Q: How can a small helical binder grip a surface where an exposed phenylalanine and a few other nonpolar side chains lie among lysines, acids and amides? It has to cover the greasy parts without leaving the polar groups stranded. The target is the bacterial UPF0235 protein A3A21_02210.

The target sequence: MKIYVRAKPKSKKEYVKKLDEIHFEVAVREPPEDGKANQAVIKKLKEYFNLTFADISLVSGNTSKEKVFEINKDV

The starting minibinder, 90 residues long: SMRQILRILRFLIQFIVQLLNVNENEDEGGEKEMEGESLAAIRERISMARDAIGEGKDLIAKHPSPDTQKLLKRLNKLKRKSDRAKARVQ

Backbone model:
Amino acid sequence: MKIYVRAKPKSKKEYVKKLDEIHFEVAVREPPEDGKANQAVIKKLKEYFNLTFADISLVSGNTSKEKVFEINKDV
Amino acid sequence: SMRQILRILRFLIQFIVQLLNVNENEDEGGEKEMEGESLAAIRERISMARDAIGEGKDLIAKHPSPDTQKLLKRLNKLKRKSDRAKARVQ
């Protein structure tokens, strides 16, 4: 299953906001540099969906605020 | 499918490498400089990396193959690097 995430790095407030079944907004305090925001976004999504790190992977948007993740819960 | 498993594992390994901030090809050393990061943040990244390593090994155990065994060797090397990193920040 693919989900579409708008990342908001350097945010004063951290949250995961569900916009619909496959669209989310994720705010993290970490800066976008050096993959720090990506690591934080993955952590937030892992917690939100109660997943392991093996259950979630970034498919596209490594350097973009518009990211696509794949959730592989049934493997 | 084995193709999907290998894709997941390759992403997971890349994620672990980034968390540990290491050069995977080095047997010892090769860690990149840590710029302005708190000790708590470093410890958290190491903890996440060690969790991800364990989860990768678990996935390989469910899907044994010559290709996943090759990736297990990479995870074992990363585990040793994570052990050294954990020791340095205690």

A: Two binder helices share the job. Helix 1 lies across the target's Phe53 and reaches the neighbouring strands, while helix 2 meets Phe53 and Lys43. All structures and binding effects here are computed estimates, presumably sensible but not measured. Each variant is compared with the parent sequence, meaning the best design up to that point.

Q: What happens with Gln4 to Leu and Phe15 to His, both in the binder's helix 1?

A: The variant ranks far worse. In the parent sequence, Gln4 hydrogen-bonds to the target's Asn72, and Phe15 rests against its Gln39, Ile42 and Phe53. Leucine cannot make that hydrogen bond, and histidine is smaller and more polar than phenylalanine. Either could matter, but no reliable complex is predicted, so the new contacts are unknown.

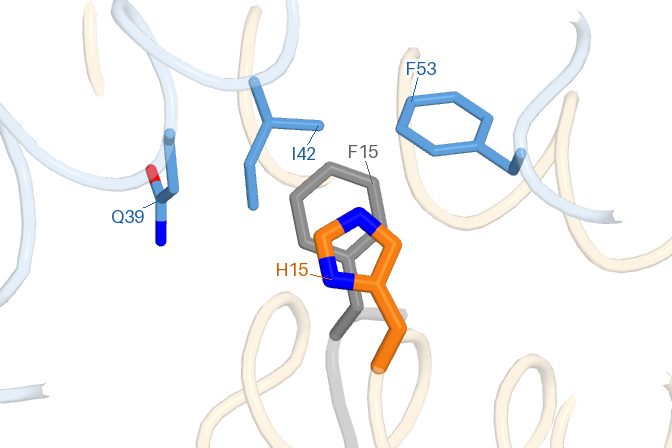
Phe15 to His, with the old side chain in gray, the new one in orange, and the target's Gln39, Ile42 and Phe53 in blue. Here and below, any dashes link polar atoms that lie close in one sampled model; the text counts only contacts that most of the models share.

Q: And Glu44 to Gln with Glu55 to Ile, in helix 2?

A: Predicted affinity falls sharply, and the binder's placement becomes uncertain. Glu44 forms a salt bridge with the target's Lys43, which neutral glutamine cannot keep. Glu55 lies against the target's Thr52 and Phe53 and hydrogen-bonds to the Phe53 backbone. Isoleucine has no side-chain group for that bond, so helix 2 probably loses polar anchors at both positions.

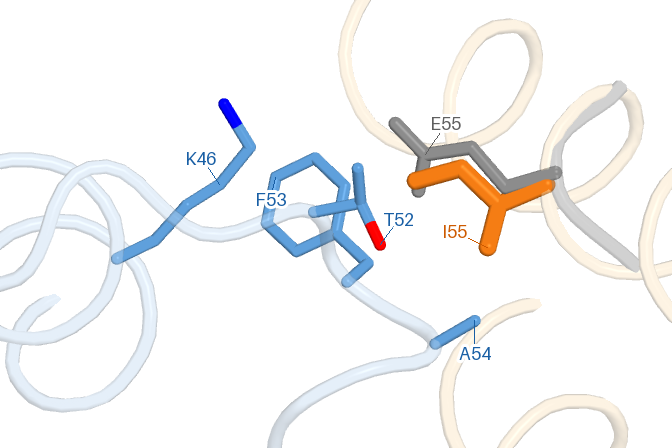
Glu55 to Ile, overlaid on the parent sequence's pose, beside the target's Lys46, Thr52, Phe53 and Ala54.

Q: What about Phe11 to Met with Phe15 to Leu?

A: This pair is expected to hurt. Phe11 in helix 1 touches Ser57 and Leu58 on a target strand, whereas methionine reaches only Ser57. Leu15 keeps the target's Phe53 but loses Gln39 and Ile42, and the binder's Met48 also comes away from the target's Lys43. Both replacements are nonpolar, which suggests that the breadth of a ring matters at one or both positions.

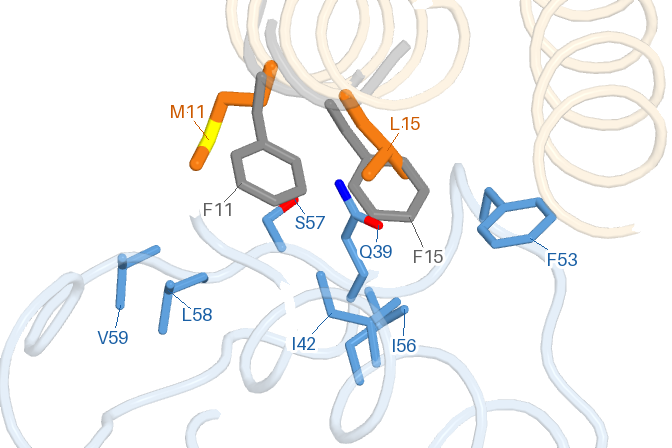
Phe11 to Met and Phe15 to Leu, among target residues including Gln39, Ile42, Phe53, Ser57 and Leu58.

Q: How does Arg45 to Thr with Glu55 to Ser fare?

A: It ranks far worse, with no dependable bound arrangement. Arg45 in helix 2 only grazes the target's Gln39, though threonine there may make the helix less stable. Serine can hydrogen-bond, but may be too short to reach the target's Phe53 backbone as Glu55 does.

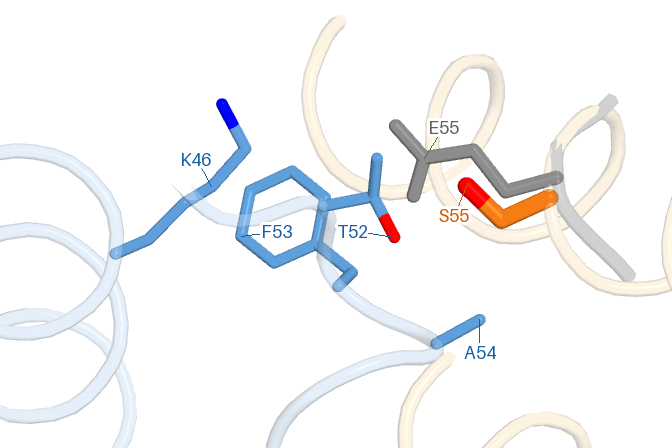
Glu55 to Ser, overlaid on the parent sequence's pose, near the target's Thr52, Phe53 and Ala54.

Q: Suppose the swaps are Ile8 to His and Glu55 to Tyr?

A: Together they are expected to hurt badly. Ile8 in helix 1 sits against the target's Asn72 and Val75, and histidine changes both its shape and its polarity. Tyrosine puts a bulky ring where Glu55 meets the target's backbone. Crowding is plausible, though the complex is too uncertain to show it.

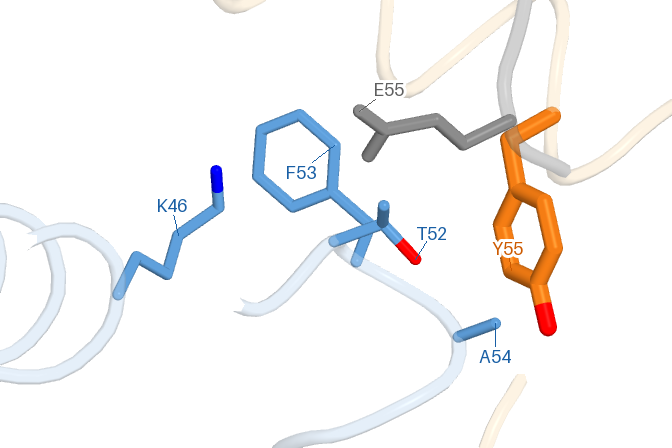
Glu55 to Tyr, with the target's Lys46, Thr52, Phe53 and Ala54.

Q: What do Phe11 to Leu and Glu44 to Phe do?

A: Predicted affinity falls steeply, and no clear binding position emerges. Leucine offers less surface than Phe11 to the target's Ser57 and Leu58. Phenylalanine at binder position 44 might lean on the hydrocarbon stem of the target's Lys43, but it cannot pair with the charge as glutamate does.

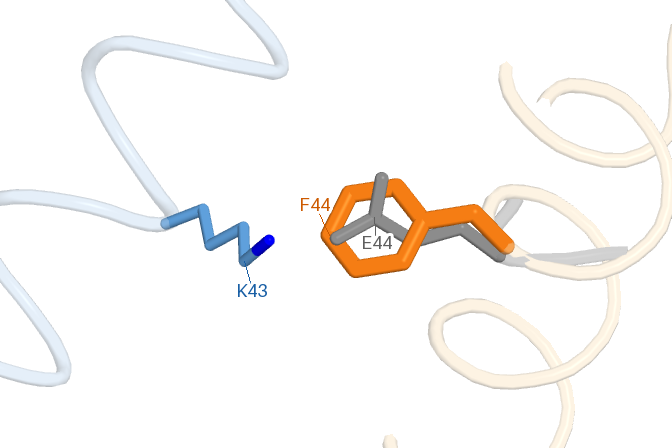
Glu44 to Phe, overlaid on the parent sequence's pose, next to the target's Lys43.

Q: And Phe15 to His paired with Glu35 to Phe?

A: That ranks far worse, and the binder cannot be placed reliably. Glu35 lies in a binder loop with no lasting target contact. Suspicion therefore falls on losing Phe15's fit against the target's Gln39, Ile42 and Phe53, although a greasy residue in the loop could do its own harm.

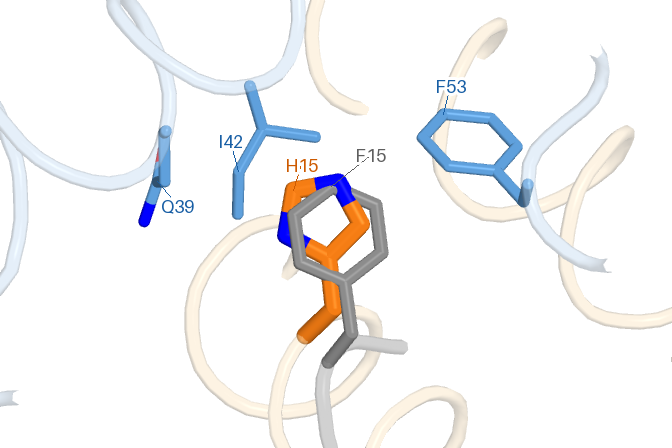
Phe15 to His, beside the target's Gln39, Ile42 and Phe53.

Q: What of Arg7 to Gly and Leu12 to Pro, in helix 1?

A: They are expected to hurt greatly. Arg7 forms a salt bridge with the target's Glu70, and Leu12 nestles against its Phe53 and Ala54. Glycine removes the charge and loosens the backbone, while proline interrupts helical hydrogen bonding. The helix itself may suffer, but there is no trustworthy complex to inspect.

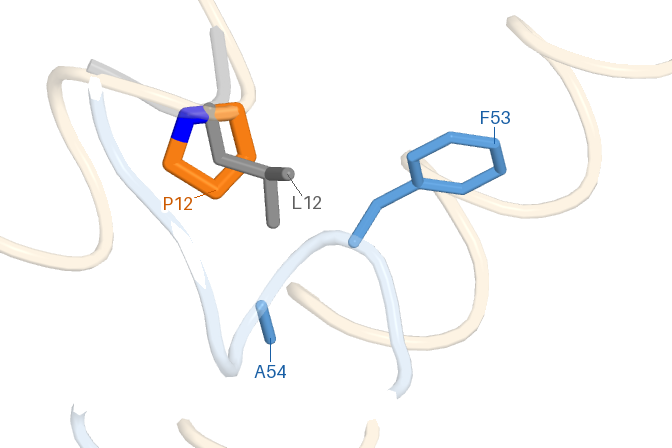
Leu12 to Pro, overlaid on the parent sequence's pose, by the target's Phe53 and Ala54.

Q: How about Gln4 to Tyr with Asp51 to Glu?

A: Predicted affinity rises, and both swaps enter the parent sequence. Tyr4 keeps the hydrogen bond to the target's Asn72 and now also lies against that residue. In helix 2, Glu51 retains aspartate's contact with the target's Phe53 and adds a salt bridge to its Lys46, probably because the extra methylene extends the acid's reach. Either swap, or both, could supply the gain.

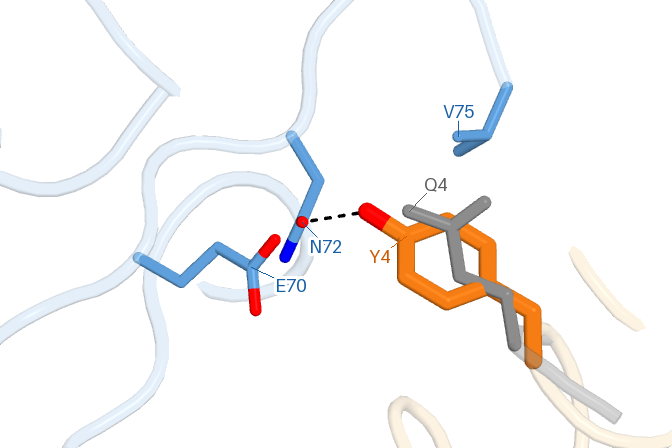
Gln4 to Tyr, with the target's Glu70, Asn72 and Val75.

Q: What follows from Ile8 to Arg and Phe11 to Tyr?

A: The variant ranks better and becomes the parent sequence. Like isoleucine, Arg8 touches the target's Asn72, but it also hydrogen-bonds to the target's Ala54 backbone and forms a salt bridge with the target's Asp55. A long, positive side chain seems well suited to this polar patch. Tyr11 keeps the target's Ser57 and Leu58 and extends to Val59, so the credit cannot be divided.

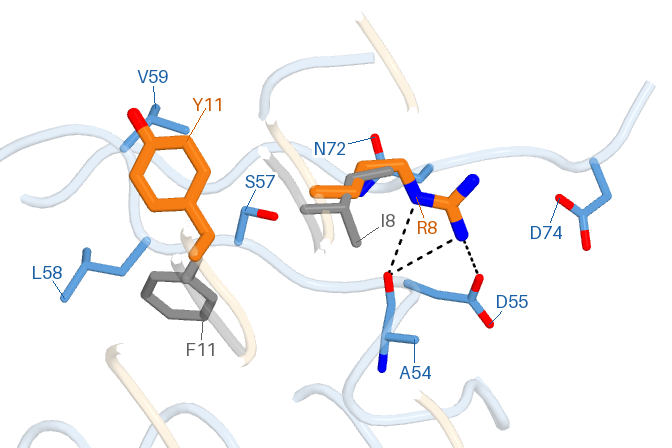
Ile8 to Arg and Phe11 to Tyr, among target residues including Ala54, Asp55, Ser57, Leu58, Val59 and Asn72.

Q: And Arg8 to Ile together with Leu12 to Val?

A: There is a large fall in predicted affinity. Ile8 touches the target's Ala54, Asn72 and Val75 but gives up arginine's polar bonds. The shorter Val12 keeps the target's Ala54 and loses Phe53. Elsewhere, the binder's Arg7, Tyr11 and Glu55 respectively lose the Glu70 salt bridge, the Val59 contact and the packing against Phe53. Binder Tyr4 gains contact with the target's Val75, and Tyr11 a hydrogen bond to its Leu58 backbone, but these apparently do not compensate.

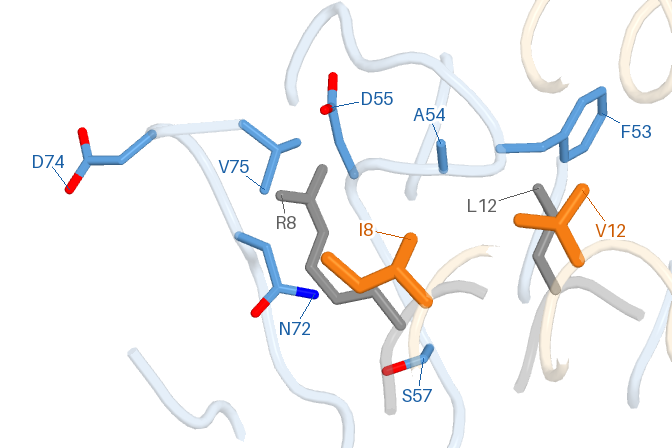
Arg8 to Ile and Leu12 to Val, with target residues including Phe53, Ala54, Asp55, Asn72 and Val75.

Q: What about Gln18 to Trp and Arg45 to Asn?

A: This variant ranks far worse. Trp18 in helix 1 preserves glutamine's backbone hydrogen bond to the target's Gln39 and adds contacts with its Asn38, Leu58 and Asn62. Asn45, like arginine, only brushes Gln39. The contacts do not explain the result.

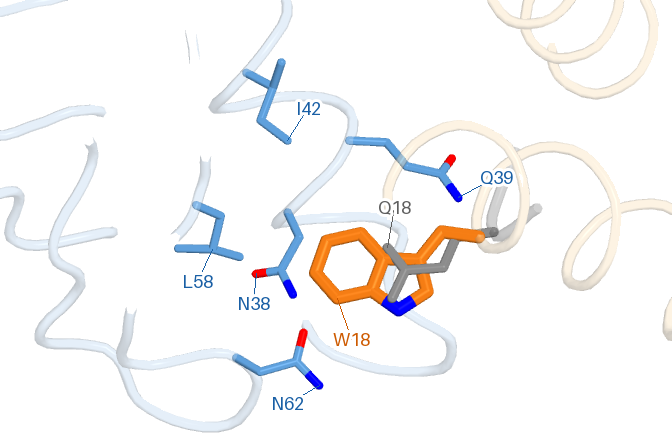
Gln18 to Trp, with the target's Asn38, Gln39, Ile42, Leu58 and Asn62.

Q: How do Arg7 to Asn and Phe15 to Tyr compare?

A: They are expected to hurt severely, and the binding geometry is left unresolved. Asparagine cannot replace Arg7's salt bridge to the target's Glu70. Tyrosine retains the ring of Phe15, but its hydroxyl may lack room or a partner near the target's Ile42 and Phe53.

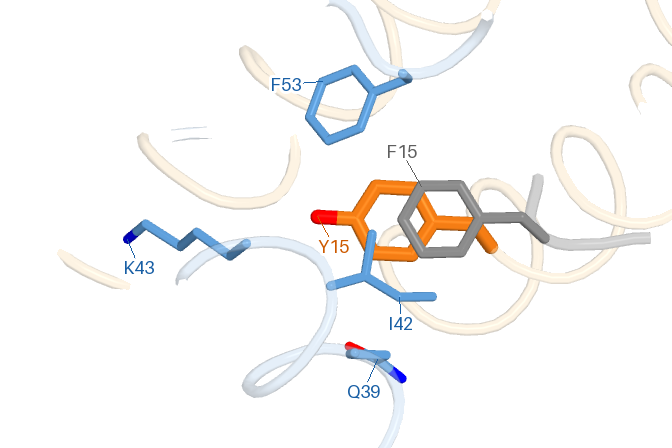
Phe15 to Tyr, beside the target's Gln39, Ile42, Lys43 and Phe53.

Q: What happens with Leu12 to Trp and Met48 to Trp?

A: Predicted affinity falls a long way. Leu12 touches the target's Phe53 and Ala54, while Met48 meets its Lys43 and Phe53 from helix 2. Two tryptophans may overfill the space around that ring, though no credible complex is available to check.

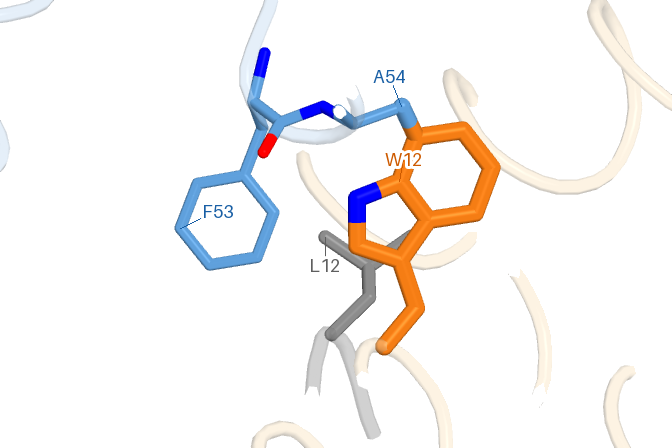
Leu12 to Trp, next to the target's Phe53 and Ala54.

Q: And Phe15 to Arg with Glu55 to His?

A: The pair ranks far worse, without a settled position on the target. Arginine would bring a charge to the largely nonpolar patch that Phe15 covers. Glu55 hydrogen-bonds to the target's backbone at both Phe53 and Ala54 in this parent sequence, and a histidine ring probably cannot reproduce the carboxylate's geometry.

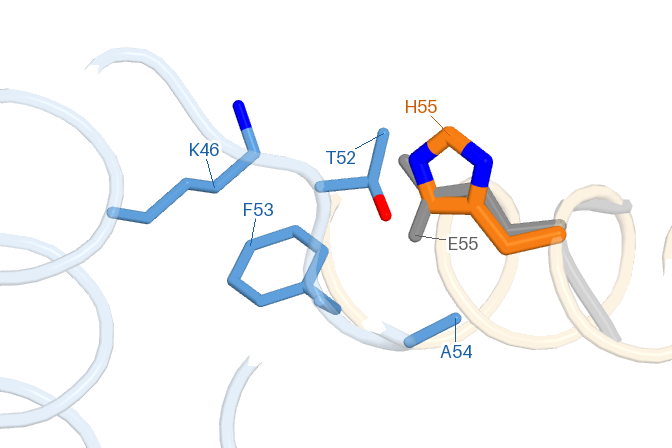
Glu55 to His, overlaid on the parent sequence's pose, near the target's Thr52, Phe53 and Ala54.

Q: What about Tyr11 to Phe and Glu55 to Asp?

A: This is expected to help, and both swaps are carried forward. Phe11 keeps the target's Ser57 and Leu58 and trades Val59 for Ile42. The binder's Asp55 still touches the target's Thr52 and bonds to its Phe53 backbone, but gives up the Ala54 bond and the packing against Phe53. The binder's Leu59 gains contact with the target's Ala54, while Tyr4 loses its hydrogen bond to Asn72. A shorter acid may let helix 2 settle closer, but neither swap is assessed alone.

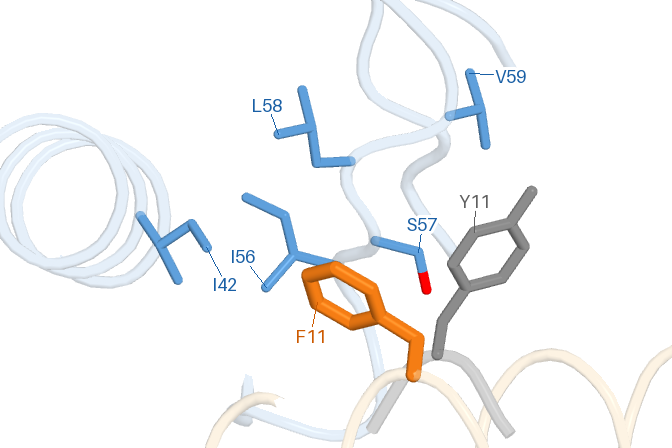
Tyr11 to Phe, with the target's Ile42, Ile56, Ser57, Leu58 and Val59.

Q: Which design is best overall?

A: The one carrying Gln4 to Tyr, Ile8 to Arg, Asp51 to Glu and Glu55 to Asp. It ranks far better than the start, and its interface is predicted with confidence.

Its sequence: SMRYILRRLRFLIQFIVQLLNVNENEDEGGEKEMEGESLAAIRERISMAREAIGDGKDLIAKHPSPDTQKLLKRLNKLKRKSDRAKARVQ

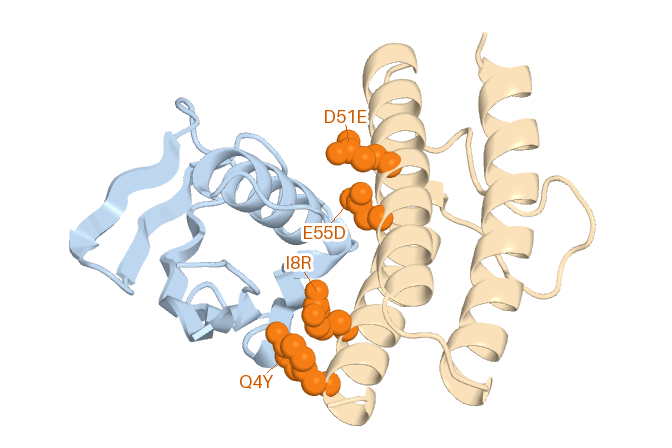
The whole final complex, with the target in pale blue, the binder in pale orange and the side chains that differ from the start as orange spheres.

Q: So what does this target want from a binder?

A: The predictions favor a closely fitted nonpolar centre. The binder's Leu12, Phe15, Met48 and Ala52 gather around the target's Phe53, and phenylalanines at binder positions 11 and 15 cover its Ile42, with Phe11 also spanning Ser57 and Leu58. Binder Leu19 and Leu59 extend the contact to the target's Gln39 and Ala54.

Around that centre they favor complementary charges: binder Arg8 for target Asp55, Glu44 for Lys43, and Glu51 for Lys46. Binder position 55 does best with an acid that can hydrogen-bond to the target's Phe53 backbone.

Because the swaps come in pairs, warnings about single positions are inferences. Still, the predictions disfavor variants that replace Phe15, remove the ring at position 11, shrink Leu12, crowd positions 12 and 48 with tryptophan, drop the acids at 44 or 55, or put glycine and proline into helix 1.